# A helical minibinder against a gamma-glutamylcyclotransferase AIG2-like protein

The surface this binder covers is a largely hydrophobic patch formed by two helical segments, bordered by charged side chains and loops. It belongs to a gamma-glutamylcyclotransferase AIG2-like domain-containing protein from Pseudomonadota.

Target sequence: MKQAQYLFVYGTLRRNRQNQSQHPFLDACDYLSDGFMRGELYEIDAYPGAVASGTELVIGELYLMQDPERTLSALDIYEECAAHFPQPHEYIRRELPVSLPDGQTVSAWTYLYNRPLDGLARIHSGDYLNYLQDKP

Starting 70-residue minibinder: SEEDEAYRRFIDILALLLVIGRKLGLTVEEFKEIAARVFEREGLDYLIEEHPEIYNFLVEHHLDPEARHK

A model of the two together, with the target as the first chain:
């Protein structure tokens, strides 16, 4: 029996707010729920990065991956953390607990920022889409 | 499976070529010409046809200056 594998996305891979369409990299994934991880969210450039430290929350979306190898292999290249990309990789992929609105917790794959945080703007709300909405 | 291993090899070679292409400043079109020759010699060119949207998006994301920060 295959075990289900989950993906948590908190940034540019989140659904389009107006029509709820999924990002093309998630074409083999089923949206399950919004959720959050414990951590801190930062603005890197035109995209966010989360770290799994601190006492804040990072808001995102939980997906069931129907074809984890397809999805994670493409995302590893996209996030520049596949083997041939220069180290230190900007992101690393880790499994971590994600909390759902009903109190359940599931283990999900997440791309965490892996470079120095010096000078980066902190997104204290933890919600990148709301952050983009509020920018001037 | 053999299909899974072929996909992993395709992904591994693609990642290496993207790194090299970015360092050399290849355009998307120059890269695709090179990649077609490399993958044909490796017997993996059918995977470009099987996964065209993923392949194209990754190539453009990494080599098109306007797409790199999205």
């Amino acid at each position: 029996m295959k075990q289900a594998q989950y993906l948590f996305v908190y940034g540019t891979l989140r659904r389009n707010r107006q029509n709820q369409s999924q990002h093309p990299f998630l074409d083999a994934c089923d949206y399950l729920s919004d959720g959050f991880m414990r951590g801190e969210l930062y603005e890197i450039d035109a995209y966010p990065g989360a770290v799994a430290s601190g006492t804040e929350l990072v808001i995102g979306e939980l997906y069931l991956m129907q074809d984890p190898e397809r999805t994670l292999s493409a995302l590893d290249i996209y996030e520049e953390c596949a083997a041939h990309f220069p180290q230190p990789h900007e992101y690393i992929r880790r499994e971590l607990p994600v909390s759902l609105p009903d109190g359940q917790t599931v283990s999900a794959w997440t791309y965490l920022y892996n470079r120095p945080l010096d000078g980066l703007a902190r997104i204290h709300s933890g919600d990148y889409l709301n952050y983009l909405q509020d920018k001037p | 499976s053999e299909e899974d291993e072929a996909y992993r090899r395709f992904i591994d070679i693609l990642a290496l070529l993207l790194v090299i292409g970015r360092k050399l400043g290849l355009t998307v079109e120059e890269f695709k010409e090179i990649a077609a020759r490399v993958f044909e010699r490796e017997g993996l060119d059918y995977l470009i046809e099987e996964h065209p949207e993923i392949y194209n998006f990754l190539v453009e994301h990494h080599l098109d200056p306007e797409a790199r920060h999205k």

Binder helix 1 runs from target Glu69 and Arg70, past Ile77, to the loop bearing Glu80, His84 and Phe85. Binder helix 4 covers target Phe25, Ile77 and Tyr78. All structures and effects on binding described here are computed, not measured.

Each design is compared with its parent, the best sequence so far, and its mutations are carried forward only if it replaces that parent.

## Helix 1 beside target His84

The first design combines L16E and E53A, and predicted affinity decreases sharply. In the parent, binder Leu16 rests against target His84, while Glu53 on helix 4 has no stable partner. The mutant cannot be placed reliably on the target, so its contacts are unknown.

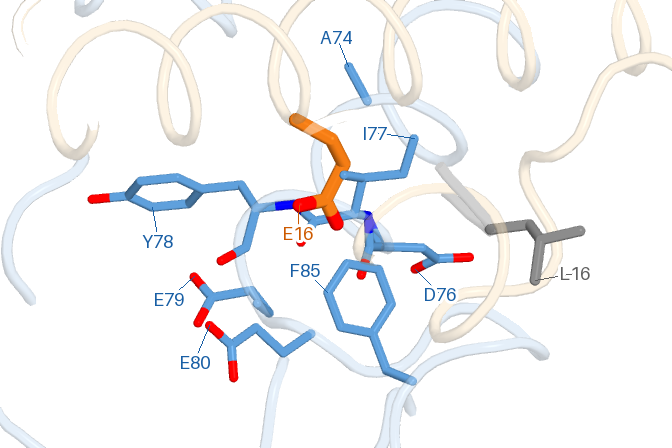
L16E overlaid on the parent's pose near target Ile77, Glu80 and Phe85, with the old side chain gray, the new one orange and target residues blue. Dashes in these pictures mark polar contacts in a single prediction; some don't hold up in repeat predictions, and the text doesn't count them.

Pairing L16E with A36G is computed to be strongly unfavorable, again without a dependable pose. Binder Ala36, on helix 2, lies outside the interface. The shared L16E is the likelier cause, since a carboxylate is costly to bury where leucine packed.

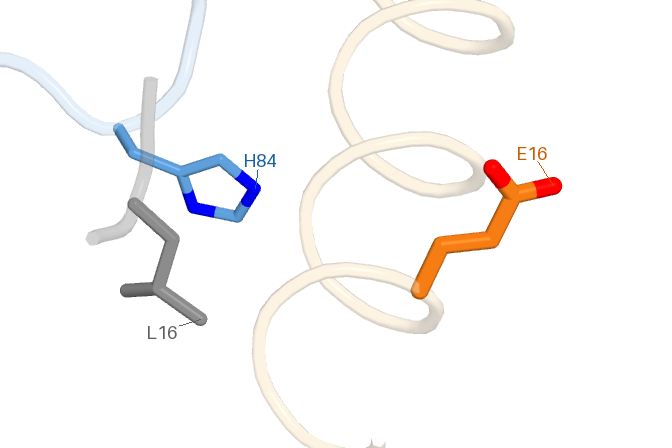
L16E overlaid on the parent's pose beside target His84.

## Helix 4 and the scaffold behind the interface

With E53A and F57A, predicted affinity increases, and this design becomes the parent. Binder Phe57 lay against target His23, Phe25 and Tyr78; alanine keeps only Phe25, and position 53 still has no lasting contact. Binder His51 now reaches target Arg70, and binder Leu58 reaches target Ala74. Smaller side chains may let helix 4 settle better, though neither mutation can be credited alone.

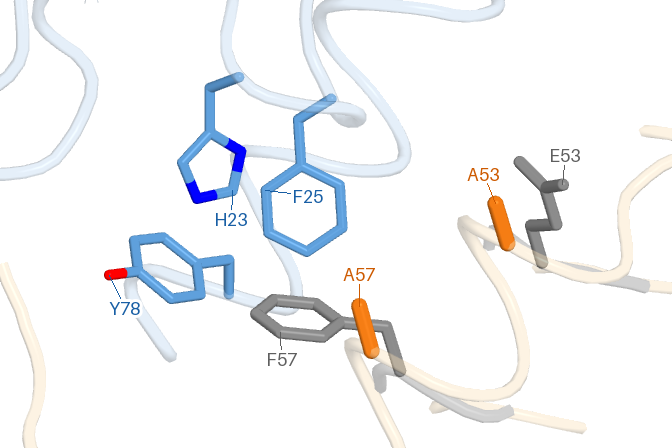
F57A and E53A with target His23, Phe25 and Tyr78.

D4N with H62Y is expected to hurt considerably. Binder Asn4 removes a negative charge near target Glu69. Binder Tyr62 still meets target Glu80 and Phe85, but loses the histidine's packing against Ile77 and its hydrogen bond to that residue's backbone. This loss plausibly outweighs any relief of repulsion.

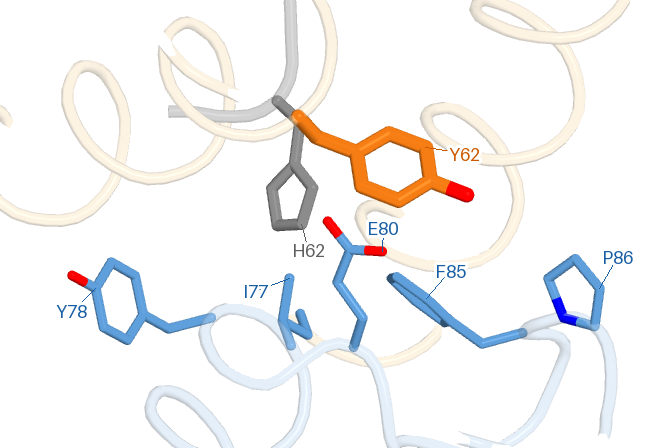
H62Y among target Ile77, Tyr78, Glu80 and Phe85.

The combination of K32R and R41A is computed to be favorable and is carried forward. Both sit on binder helix 2, without steady target contact before or after. Elsewhere, binder Asp4 trades its proximity to target Glu69 for a salt bridge with Arg70, and binder Ala15 gains target His84, while binder Asp12 and His51 lose some packing. Any benefit appears indirect, and the contacts do not show how it arises.

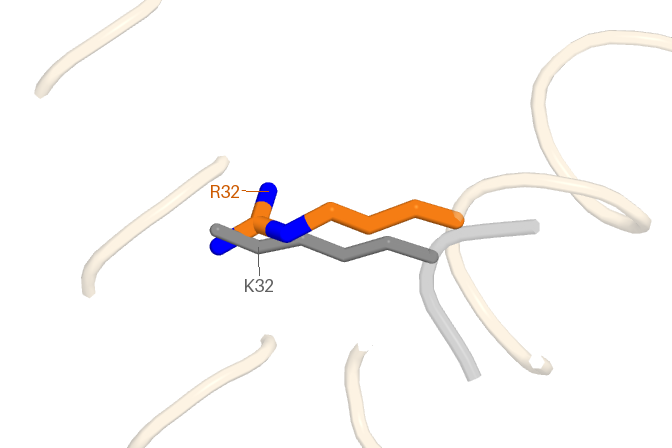
K32R, with no target residue close enough to be drawn.

Introducing D4E and L58W decreases predicted affinity greatly. Binder Glu4 keeps its charge but loses the salt bridge to target Arg70. Binder Trp58 retains leucine's contacts with target Phe25, Ile77 and Tyr78, and adds packing and a backbone hydrogen bond at Ala74. Added contacts need not mean a better fit: the indole may be too bulky, or the lost ion pair may dominate.

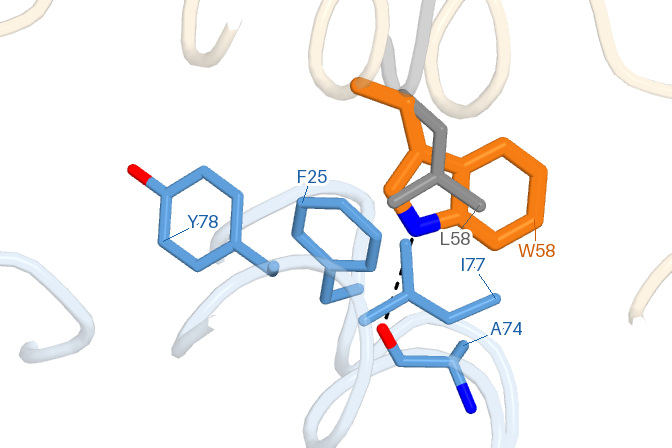
L58W against target Phe25, Ala74, Ile77 and Tyr78.

## Along the target helix, from Arg70 to Tyr78

Y7D together with R22Y is expected to hurt substantially. Binder Tyr7 lay along target Arg70, and binder Arg22 paired with target Glu80. Neither replacement holds a contact, so helix 1 loses an attachment near each end. The salt bridge from binder Asp4 also disappears.

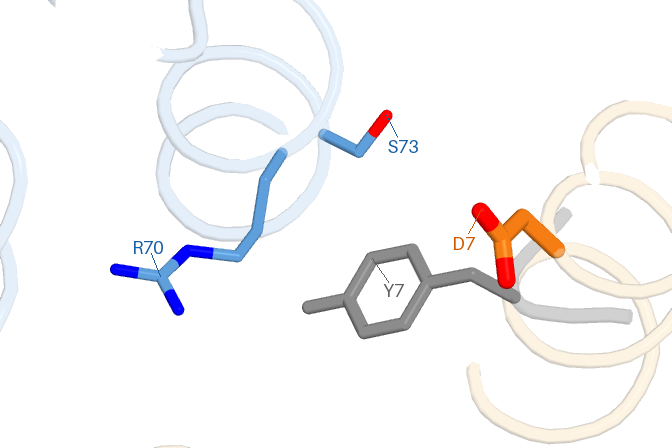
Y7D near target Arg70 and Ser73.

The design carrying D12P and A15L is computed to be highly unfavorable. In the parent, binder Asp12 hydrogen-bonds to target His84, and binder Ala15 fits against target Ile77 and His84. No trustworthy pose emerges for the mutant. Proline may disrupt helix 1, and leucine may crowd a close approach.

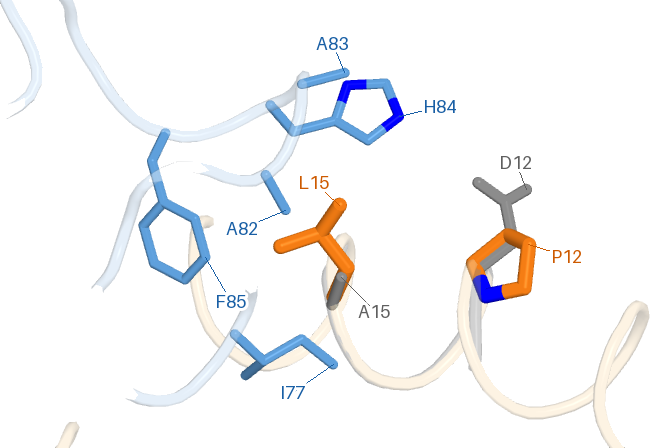
A15L and D12P with target Ile77, His84 and Phe85.

For I54S with H61W, predicted affinity decreases steeply. Binder Ile54 packed against target Pro24, whereas serine only grazes Phe25 and Ala74. Binder Trp61 stays on target Tyr78 but lacks histidine's hydrogen bond to its backbone. Either loss could loosen helix 4.

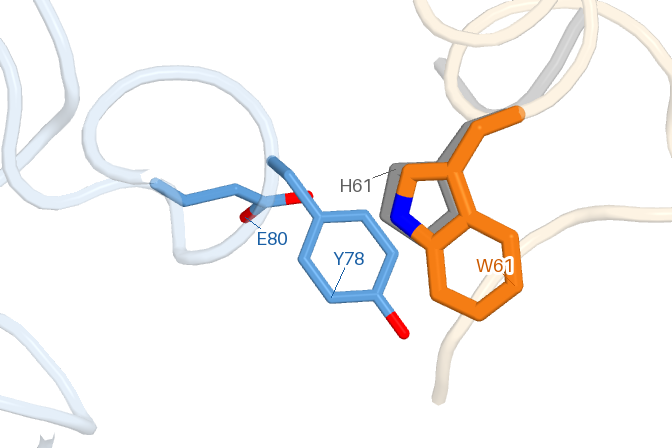
H61W beside target Tyr78 and Glu80.

I11L with L47V is expected to help, and both pass into the new parent. Binder Ile11 touched only target Ile77, while leucine also reaches Ser73 and Ala74. Branching farther from the backbone may suit this stretch of helix better. Binder position 47, on helix 3, stays out of contact, although a contribution through the fold cannot be excluded.

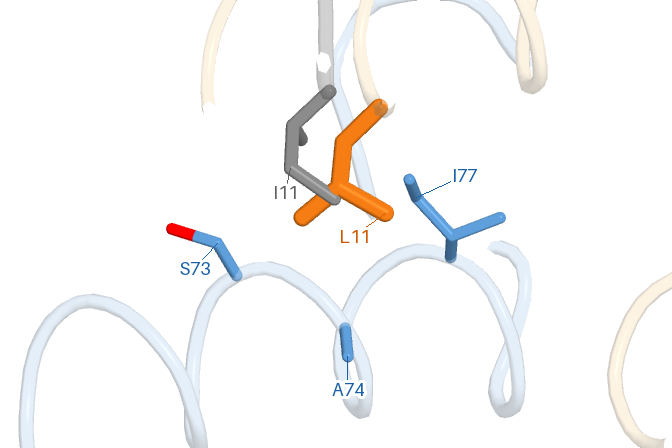
I11L against target Ser73, Ala74 and Ile77.

Combining Y7F and R22Y is computed to be very unfavorable. Binder Phe7 preserves the packing against target Arg70, but binder Tyr22 gives up the salt bridge to target Glu80. Both designs containing R22Y thus point to that ion pair, though neither isolates it.

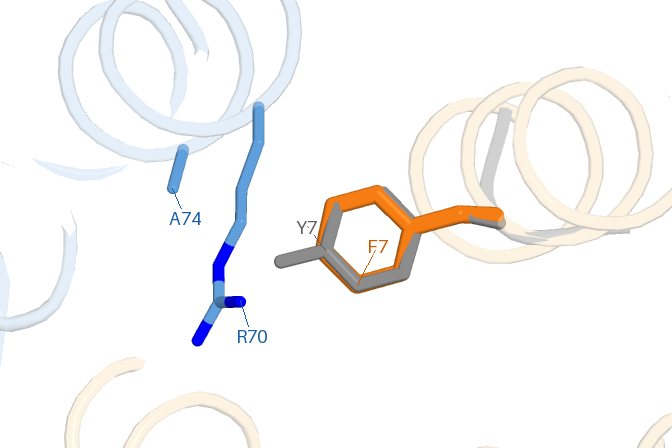
Y7F near target Arg70 and Ala74.

## The patch around target Pro24, Phe25 and Ala74

Predicted affinity decreases markedly with L11H and I54L. Binder His11 keeps leucine's partners and adds target Arg70, which also gains a salt bridge from binder Glu3. Binder Leu54 keeps target Phe25 but exchanges Pro24 for Ala74. The contacts alone do not explain the drop, though burying a polar imidazole may be costly.

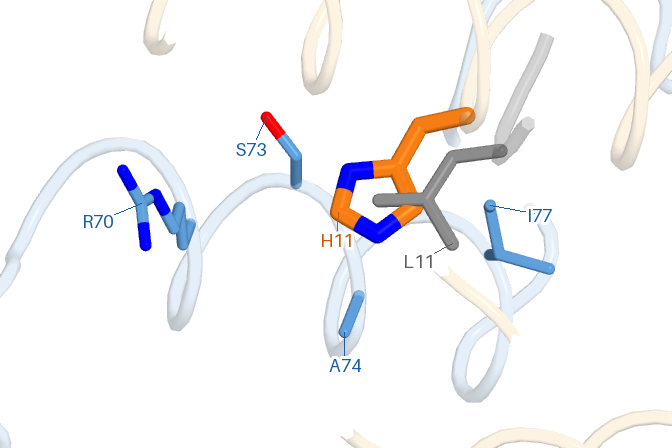
L11H among target Arg70, Ser73, Ala74 and Ile77.

Y7Q plus I54V is expected to hurt a great deal. Binder Gln7 still meets target Arg70, but without an aromatic face, and binder Glu3 and Asp4 lose their polar links to that arginine. The shorter binder Val54 reaches target Phe25 but not Pro24. Both sites may contribute.

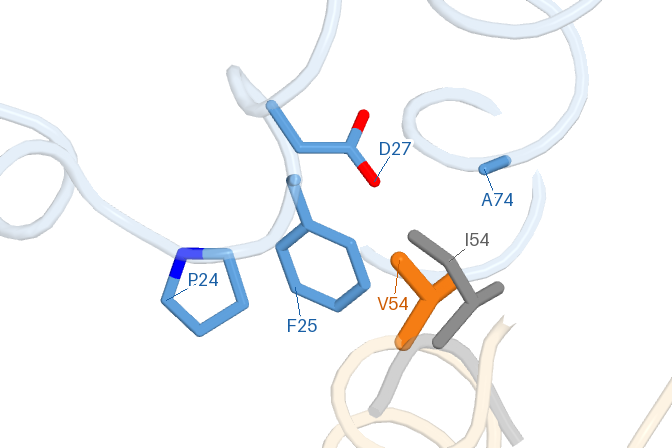
I54V beside target Pro24 and Phe25.

The pair D12E and I54R is computed to be strongly unfavorable. Binder Glu12 leaves target His84 to hydrogen-bond with Ser73 and lie against Ile77. Binder Arg54 only brushes target Pro24 and loses Phe25. The whole binder shifts, suggesting that one or both original residues help set its position.

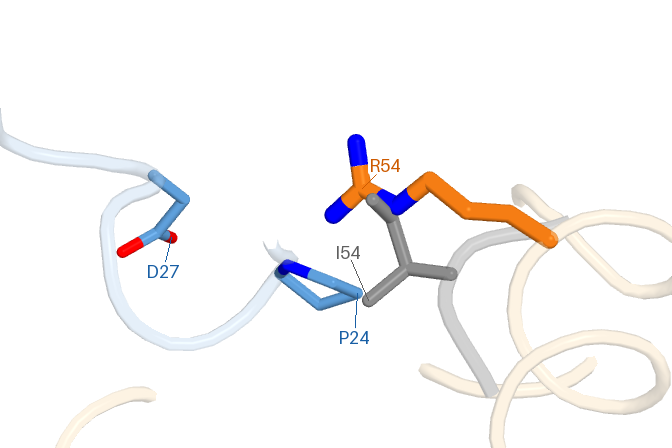
I54R near target Pro24 and Asp27, with the parent overlaid on the new pose.

## The target loops around His84 and Tyr47

With L16Q and H69I, predicted affinity decreases sharply. Binder Leu16 packed against target His84, and His69, in the binder's tail, against target Tyr47. Both replacements make only glancing contact. As with glutamate, the result is consistent with a nonpolar preference at position 16.

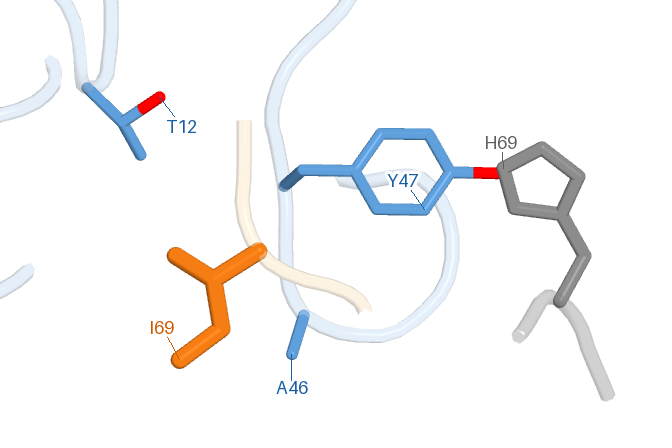
H69I near target Ala46 and Tyr47, with the parent overlaid on the new pose.

D4Q with A15L is expected to hurt severely. Binder Gln4 hydrogen-bonds to target Asp67, removing a repulsion but forfeiting the Arg70 salt bridge. Binder Leu15 keeps target Ile77 and moves from His84 to Ala82 and Phe85, while binder Asp12 loses its hydrogen bond to His84. The larger side chain may push helix and loop apart.

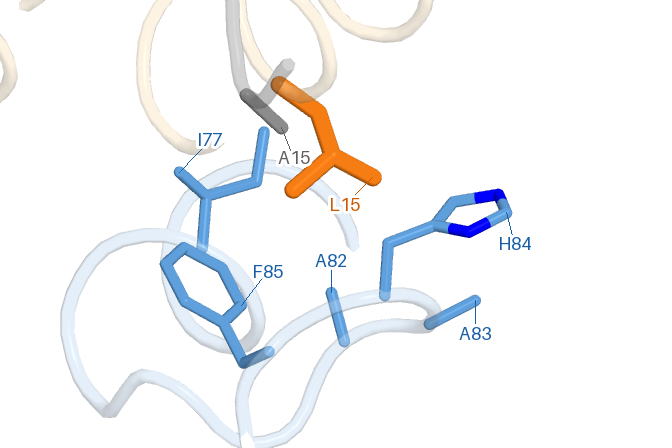
A15L among target Ile77, Ala82, His84 and Phe85.

The design with D4N and L11K is computed to be highly unfavorable. Binder Asn4 rests on target Glu69 instead of pairing with Arg70. Binder Lys11 gains a salt bridge to target Asp76, but leaves Ala74 and approaches the positive Arg93. The new ion pair probably cannot repay the cost of placing charge in a hydrophobic site.

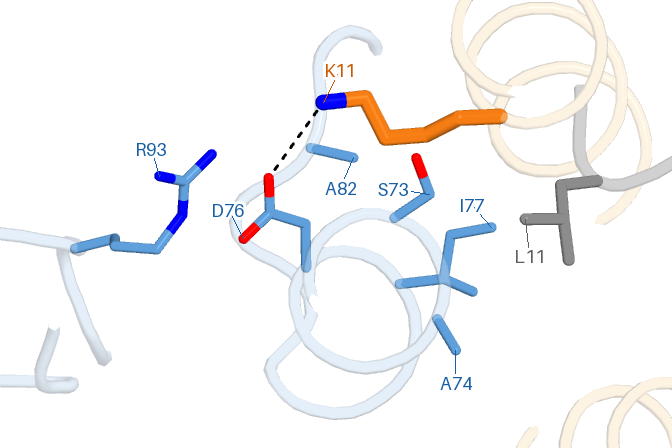
L11K with target Asp76, Ile77 and Arg93.

H61W and H69R together decrease predicted affinity greatly. Here binder Trp61 keeps both the packing and the backbone hydrogen bond at target Tyr78, and also reaches Tyr47. Binder Arg69 leaves Tyr47 and only skims target Ala46. A lost hydrogen bond therefore cannot explain both H61W designs; tryptophan's bulk or the accompanying mutations might.

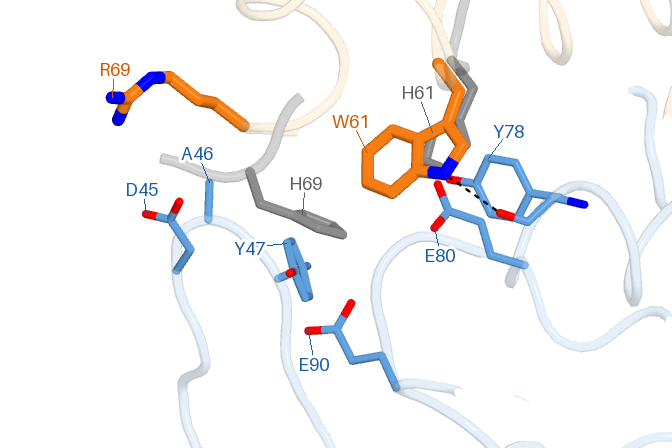
H61W and H69R near target Ala46, Tyr47 and Tyr78.

## The interface as a whole

The best design carries I11L, K32R, R41A, L47V, E53A and F57A. Its predicted affinity is far above that of the starting binder, and its interface is modelled with confidence.

Final sequence: SEEDEAYRRFLDILALLLVIGRKLGLTVEEFREIAARVFEAEGLDYVIEEHPAIYNALVEHHLDPEARHK

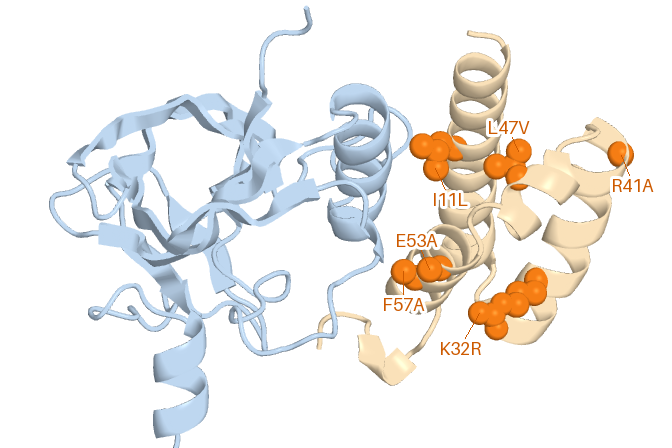
The final complex, with the target pale blue, the binder pale orange and side chains that differ from the start as orange spheres.

Because mutations come in pairs, preferences at single positions remain inferences. The predictions favor a moderately sized aliphatic core: binder Leu11 and Leu58 around target Ile77, binder Ile54 on target Pro24 and Phe25, and binder Leu16 and Val19 against the target's His84 loop. They favor alanine where the helices approach closely, at binder positions 15, 53 and 57.

Around this core, the predictions favor matched polar partners. Binder Asp4, Arg8 and Arg22 pair with target Arg70, Glu69 and Glu80, respectively, and binder Asp12 hydrogen-bonds to target His84. Binder His61 and His62 engage the backbone of target Tyr78 and Ile77, while the rings of binder Tyr7 and His69 cover target Arg70 and Tyr47.

The predictions disfavor polar or charged residues at binder positions 11, 16 and 54, proline within helix 1, larger side chains at 15, 58, 61 and 62, and loss of the salt bridges at 4 and 22.